Biochemist: Which surface of the target does the binder cover?

Structural biologist: A largely hydrophobic patch on a sequence from an Enterobacterales AAA family ATPase, where an exposed strand edge runs beside a helix. Everything we say about structures and binding is computed rather than measured.

Biochemist: The target sequence is: YAGVGKTTQFRAVMTAVNMLPESERPRVVGLGPTHRAVGEMRSAGVDAQTLASFLHDTQLLQRSGETPNFSNTLFLLDESSMVGNTDMARAYALI

The starting minibinder, our first template, is: EEEEEEEVEIEFGGFKVKLFANGNNLIVIFTESSPTDPKVITAVVLAFLLLYTGKGPEEVKALPAKSSKKSKRRIVEVAEEVLEALEEES

Predicted structure:
């Protein structure tokens, strides 16, 4: 049902990344609103977590004096499964 | 050029996606789930990567070099070239 077309989409993204020379491949991070969405990304080989978990872990780093180091990273989001976009503004501040 | 210059919405071969770059990172946002040939998805994403990294495999370096940021037309042009190459393999 909901995961059939999405897994294929996510796998196609990973195929594109893997066509780059290994030294030029970005890190791929999947962000989904639910554990189910994350599971679909993970089944396609994407290193994924919930958006809430991502924001929480990043806040812990900032509180410890660390700045999140997101460079050369491709973030993969599924807008059709996102509820509201307020978390997008928070994610932009961290990325 | 006013706003949303960091976000480009691509519609290519029945595939619809939002692409976004903030200078350090790339963001790919799927706007809907539809049965799309995975080669089309791969072509669009690879085109995005090539244009925004300015690097790529040797055989793709004959395509347009790094250009203005977030150019929708350039992404589609490179994606067309990549898709043609993928389809010739089949």

How do they meet?

Structural biologist: The binder's third strand pairs with the target's backbone from Thr73 to Glu79, while its first helix lies against the target helix spanning Thr8 to Met19.

Biochemist: Which way does predicted binding move with I41A, L49E and P57E?

Structural biologist: Nowhere; it stays about flat. Binder Ala41 only grazes target Ala12, where isoleucine covered Gln9 and Ala12. Binder Glu49 keeps target Val17 and Leu20, perhaps through its aliphatic stem, and trades Ala16 and Pro26 for Leu74. Position 57 makes no lasting contact.

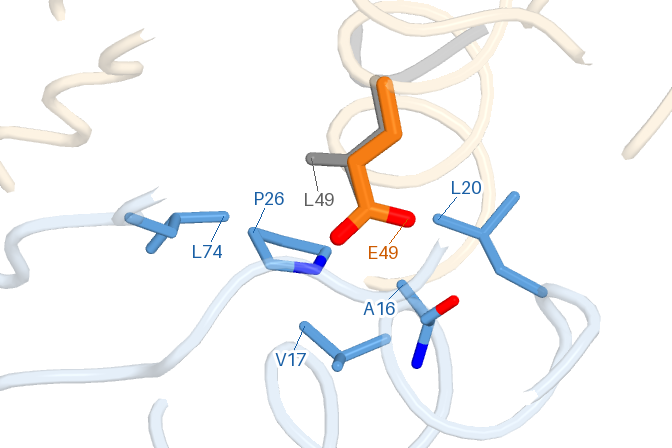
L49E near target Ala16, Val17 and Leu20, with the old side chain gray, the new one orange and target residues blue. In every panel, a dashed line is a polar contact in that particular model; the text goes by what most predictions agree on, which may be fewer bonds.

Biochemist: Is the F30H, S33D, P57V variant a predicted improvement?

Structural biologist: No, neither better nor worse. Binder His30 keeps the backbone pairing but exchanges phenylalanine's packing on target Gln9, Phe10, Val13 and Leu76 for a hydrogen bond to Gln9, which may compensate. Neither Asp33 nor Val57 engages the target.

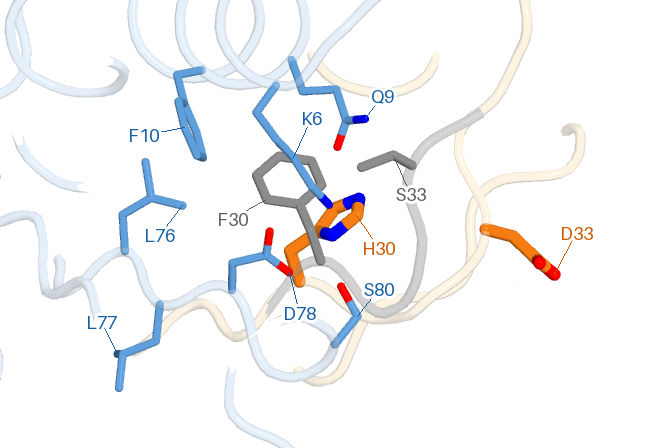
F30H and S33D near target Gln9, Phe10 and Leu76.

Biochemist: What do K18R, I27L and K55E do to the complex's modelled strength?

Structural biologist: Nothing notable. Binder Arg18 preserves the salt bridge to target Glu79, and both it and Leu27 now reach target Tyr92. But binder Glu55 puts a like charge beside target Glu24, possibly offsetting those gains.

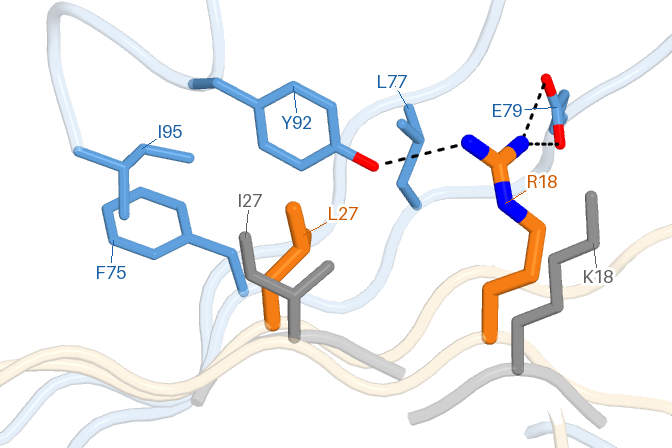
I27L and K18R near target Phe75, Glu79 and Tyr92.

Biochemist: Is the I27K, L46A, P57R, L86F variant expected to out-bind the template?

Structural biologist: No, it ties. Binder Lys27 rests on target Phe75 and Ile95 as isoleucine did, and Phe86 still meets target Met19. The shorter Ala46 loses target Leu20, while Arg57 finds no partner.

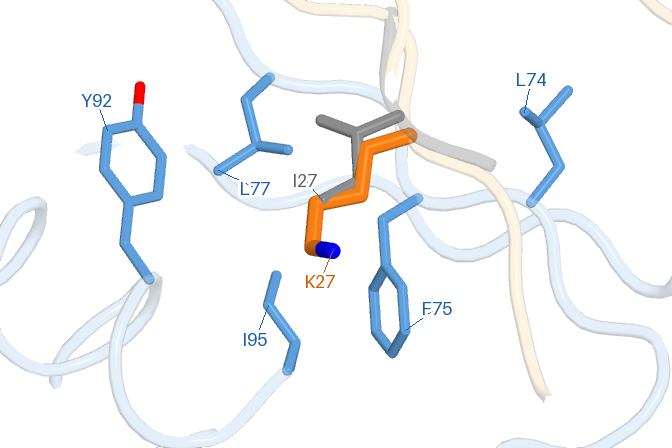
I27K near target Phe75 and Ile95.

Biochemist: Where do L26A, T31L and K55E take predicted binding?

Structural biologist: It stays level. Binder Leu31 reaches target Phe10 and Leu76, whereas threonine only brushed Glu79 and Ser80. Against that, Ala26 loses its pairing with target Thr73 and Phe75, the salt bridge from binder Lys18 disappears, and Glu55 again faces target Glu24. These may cancel.

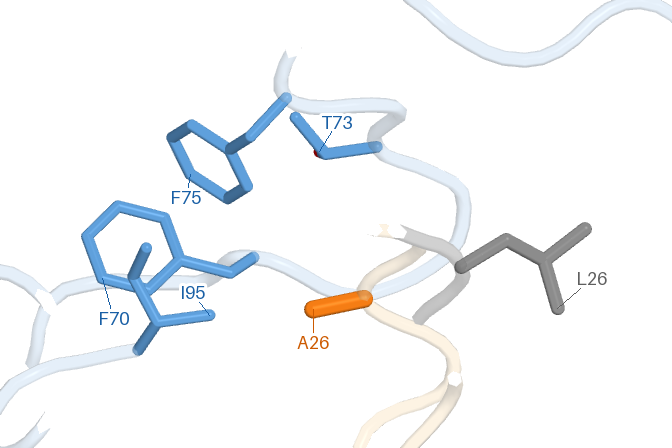
L26A near target Thr73 and Phe75, with the old binder laid onto the new pose.

Biochemist: Do N24E, L50F and K55R improve computed binding?

Structural biologist: No, it is much the same. Binder Glu24 retains the backbone bond to target Asn72, Phe50 gains a firmer contact with target Leu20, and Arg55 forms a salt bridge with the target's Glu24. Binder Leu46 loses Leu20, but the contacts don't really explain the tie.

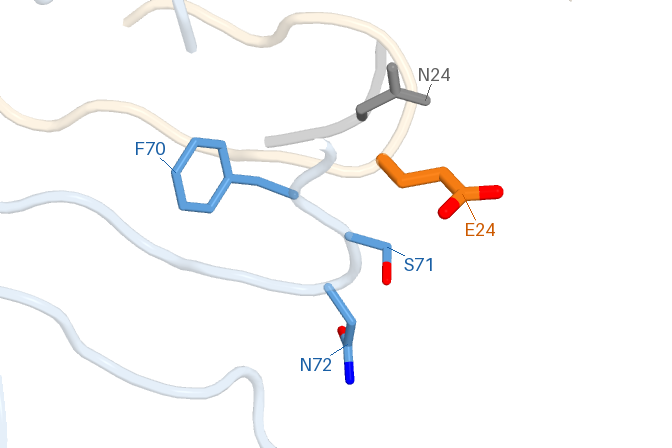
N24E near target Ser71 and Asn72.

Biochemist: How do E1N, I29V, F30R and T31L affect the complex?

Structural biologist: They are predicted to strengthen it, and this becomes the template. The binder's strand slips by one residue. Its Val29, formerly an isoleucine against target Glu79, now packs on Leu74 and Leu76 and pairs with Phe75 and Leu77. Binder Leu31 inherits Phe30's place against target Gln9, Phe10 and Leu76, along with its backbone bonds. Arg30 moves onto target Leu77, and Asn1 makes no contact.

Biochemist: Why might it slip?

Structural biologist: Strand side chains alternate faces, so the shift plausibly lets leucine fill the hydrophobic site while arginine's charge escapes it. T31L brought no net gain in its earlier combination, and no mutation can take sole credit.

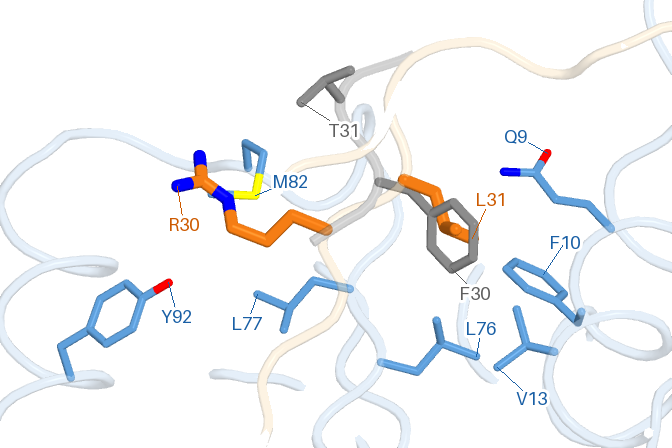
F30R and T31L near target Phe10, Leu76 and Leu77, with the old binder laid onto the new pose.

Biochemist: Can the E4L, I27L, E59K variant out-bind that template?

Structural biologist: Yes, in the predictions it can, and it takes over as template. Binder Leu27 keeps isoleucine's packing on target Pro26 and Leu74 and its pairing with Thr73 and Phe75. Positions 4 and 59 make no steady contact. Elsewhere, binder Phe20 gains target Tyr92, Ser34 hydrogen-bonds to Gln9, and Thr42 picks up Met19. The fit may be subtly better, but the mutated residues' contacts don't show why.

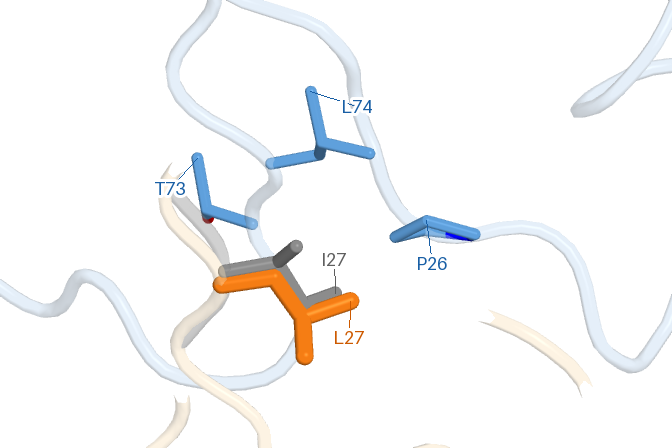
I27L near target Pro26, Thr73 and Leu74.

Biochemist: Which direction does modelled binding take with N24F, V28T, S34H and L86G?

Structural biologist: Sharply downward. Binder Phe24 loses the backbone bond to target Asn72, and Gly86 leaves target Met19. Thr28 still touches target Tyr92, and His34 still bonds to Gln9. Fraying at the strand's start could be responsible, as could glycine loosening the binder's third helix.

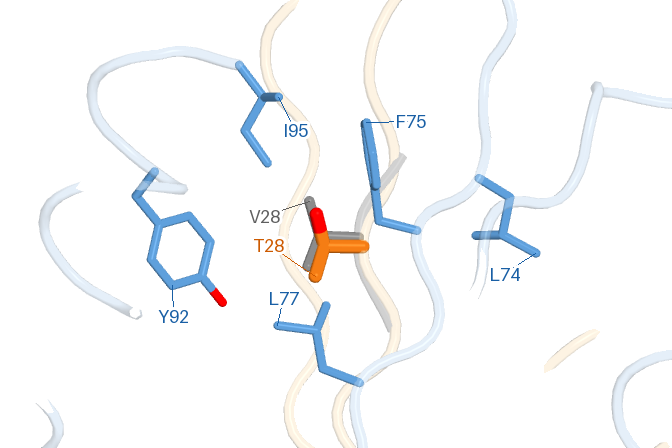
V28T near target Phe75 and Tyr92.

Biochemist: Are F20A, G23K and A65E a computed improvement?

Structural biologist: No, nor a setback. Binder Ala20 gives up phenylalanine's packing on target Tyr92, suggesting that contact is dispensable. Loop positions 23 and 65 have no steady partner before or after.

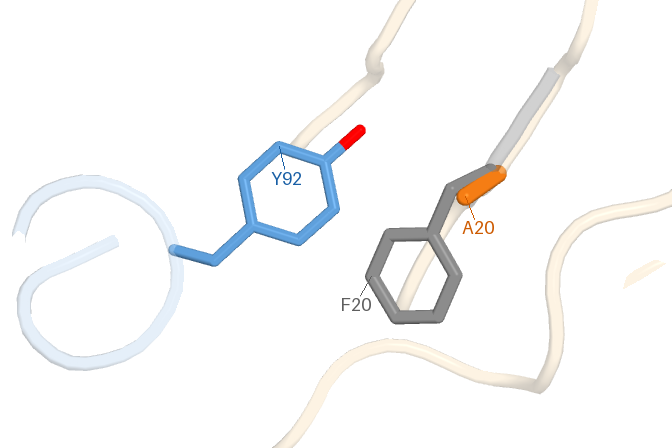
F20A near target Tyr92.

Biochemist: What do P35E, T42N and L49Q do to predicted affinity?

Structural biologist: They weaken it greatly, leaving no reliable placement for the binder. In the template, Pro35 makes a backbone bond with target Val4. Binder Thr42 bonds to the backbone of target Ala12 and touches Thr15, Ala16 and Met19, while Leu49 covers Ala16, Val17 and Leu20. Amides may suit this greasy face poorly, although glutamate at 49 was tolerated in the starting design.

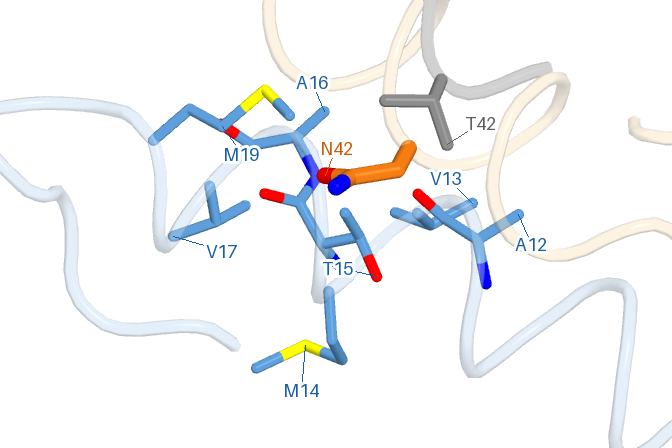
T42N near target Ala12, Thr15 and Ala16, with the variant laid onto the template's pose.

Biochemist: Should the F20I, V29L, D37H, L46Y variant out-bind the template?

Structural biologist: No, it is predicted to fall far short. Binder Leu29 stays paired but trades target Leu74 for Val13, and Tyr46 adds target Leu20. Ile20 retains target Tyr92, while His37 loses a glancing contact with Val4. The larger side chains may nudge the interface apart, since binder Glu7 loses target Tyr92 and Asn24 its backbone bond to Asn72.

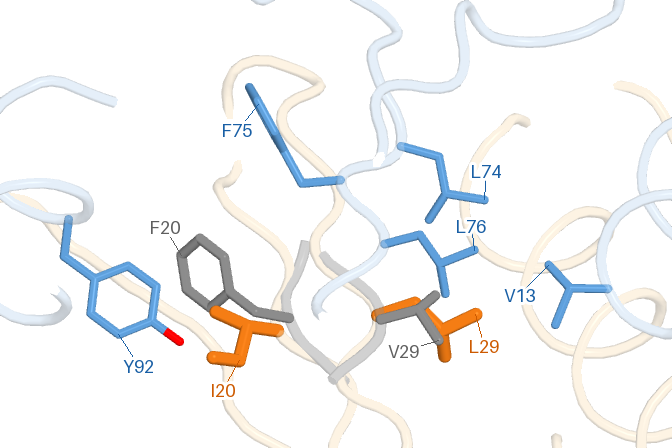
V29L and F20I near target Val13, Leu74 and Tyr92.

Biochemist: Which way does expected binding go with L31N, P38M and T42N?

Structural biologist: Steeply down, with no trustworthy docked structure. Asparagine replaces the leucine covering target Phe10 and Leu76, and the binder's helix loses the proline that sat on target Val4 and Thr8. T42N has now appeared in both variants that dock uncertainly, though never alone.

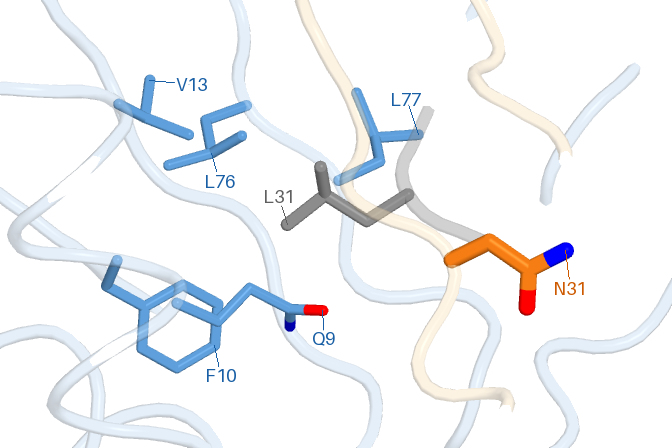
L31N near target Phe10 and Leu76, with the variant laid onto the template's pose.

Biochemist: Does the R30F, P38A, L49Y variant improve predicted binding?

Structural biologist: No, it is a large regression. In this template, Arg30 lies along target Leu77, Met88 and Tyr92 and forms a salt bridge with Glu79. Binder Phe30 instead returns to the site by target Phe10 and Leu76, restoring the old register. Ala38 only skims the target helix, and Tyr49 leaves target Ala16 and Val17 for Pro26 and the Glu24 backbone.

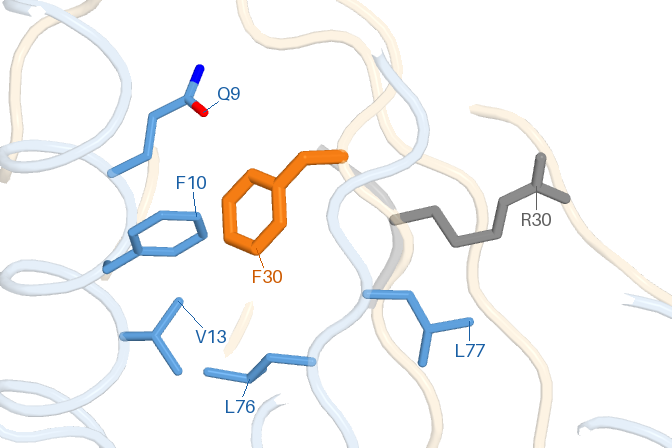
R30F near target Phe10, Val13 and Leu76, with the old binder laid onto the new pose.

Biochemist: What do F20V, L31M and T36F do to the modelled complex?

Structural biologist: They weaken it. Binder Met31 still touches target Phe10 and Leu76 but loses Gln9 and the backbone bonds to Leu77 and Glu79. Val20 and Phe36 make no lasting contact. Since alanine at 20 was tolerated, the lost pairing is the likelier cause.

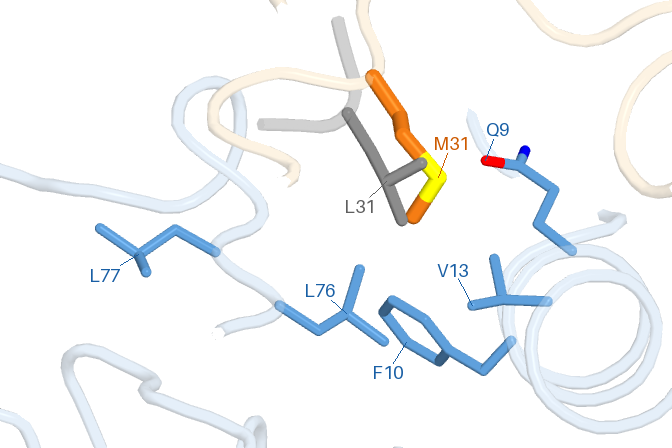
L31M near target Gln9, Phe10 and Leu76.

Biochemist: Can the L31N, E32R, L46V variant beat the template in the predictions?

Structural biologist: No, it falls far short, and its position on the target is uncertain. Arg32 might have relieved the repulsion between binder Glu32 and target Glu79, but Asn31 again makes a hydrophobic anchor polar. Val46 also shortens a side chain that met target Ala16 and Met19. L31N is the recurring suspect.

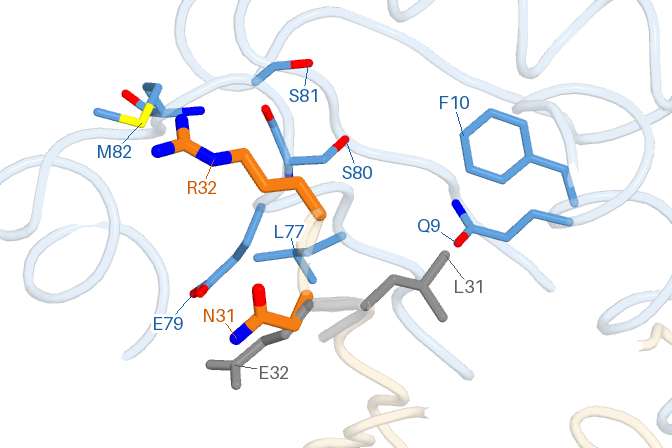
L31N and E32R near target Phe10 and Glu79, with the variant laid onto the template's pose.

Biochemist: Where does computed binding go with R30I, P35F and L46I?

Structural biologist: Downward. Binder Ile30 abandons arginine's salt bridge and enters the site by target Phe10 and Leu76, shifting the strand back as phenylalanine did. That suggests a hydrophobic residue here competes with Leu31. Phe35 loses the backbone bond to target Val4, while Ile46 keeps leucine's contacts.

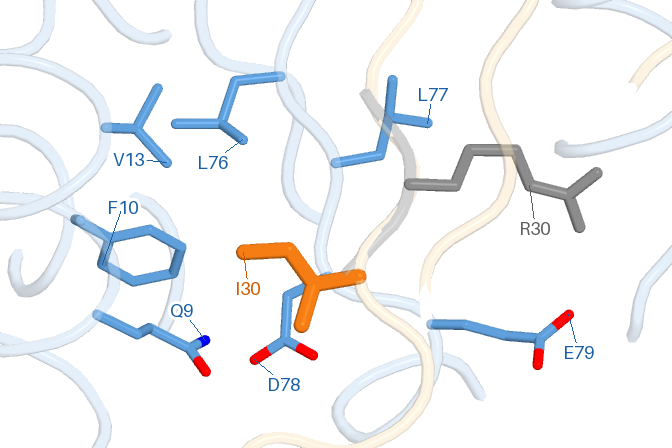
R30I near target Gln9, Phe10 and Leu76.

Biochemist: Is the E7D, L26E, V28I, L31Y variant a predicted improvement?

Structural biologist: No, a regression. Binder Tyr31 reaches target Val13 and the Gln9 backbone but loses Leu76 and the pairing with Glu79, perhaps because it is too bulky. Glu26 loses target Phe75, which Ile28 picks up. Asp7 keeps the hydrogen bond to target Tyr92 without the packing.

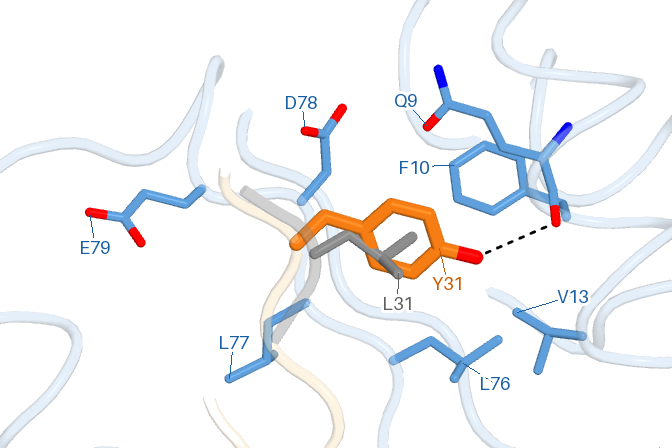
L31Y near target Gln9, Val13 and Leu76.

Biochemist: Which design comes out best overall?

Structural biologist: The template carrying E1N, E4L, I27L, I29V, F30R, T31L and E59K. It is predicted to bind far better than the start, with a confidently modelled interface.

Its sequence is: NEELEEEVEIEFGGFKVKLFANGNNLLVVRLESSPTDPKVITAVVLAFLLLYTGKGPEKVKALPAKSSKKSKRRIVEVAEEVLEALEEES

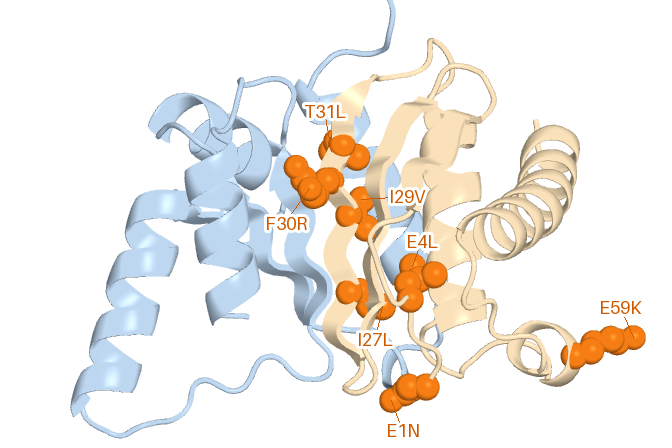
The final complex, with the target pale blue, the binder pale orange and side chains that differ from the start as orange spheres.

Biochemist: So what does this target want from a binder?

Structural biologist: The predictions favor unbroken backbone pairing from target Asn72 to Glu79. Binder Leu27, Val29 and Leu31 supply moderately sized aliphatic side chains toward target Leu74, Leu76 and Phe10. On the opposite face, Leu26 covers target Phe75, and Arg30 reaches Glu79 and appears to hold the register. Along the target helix, they favor keeping binder Pro35, Pro38 and Thr42, with nonpolar residues at 45, 46 and 49.

The changes to avoid are a hydrophobic residue at binder position 30, asparagine, methionine or tyrosine at 31, asparagine at 42, and probably extra bulk at 29. Those warnings remain inferences, because every mutation came with others.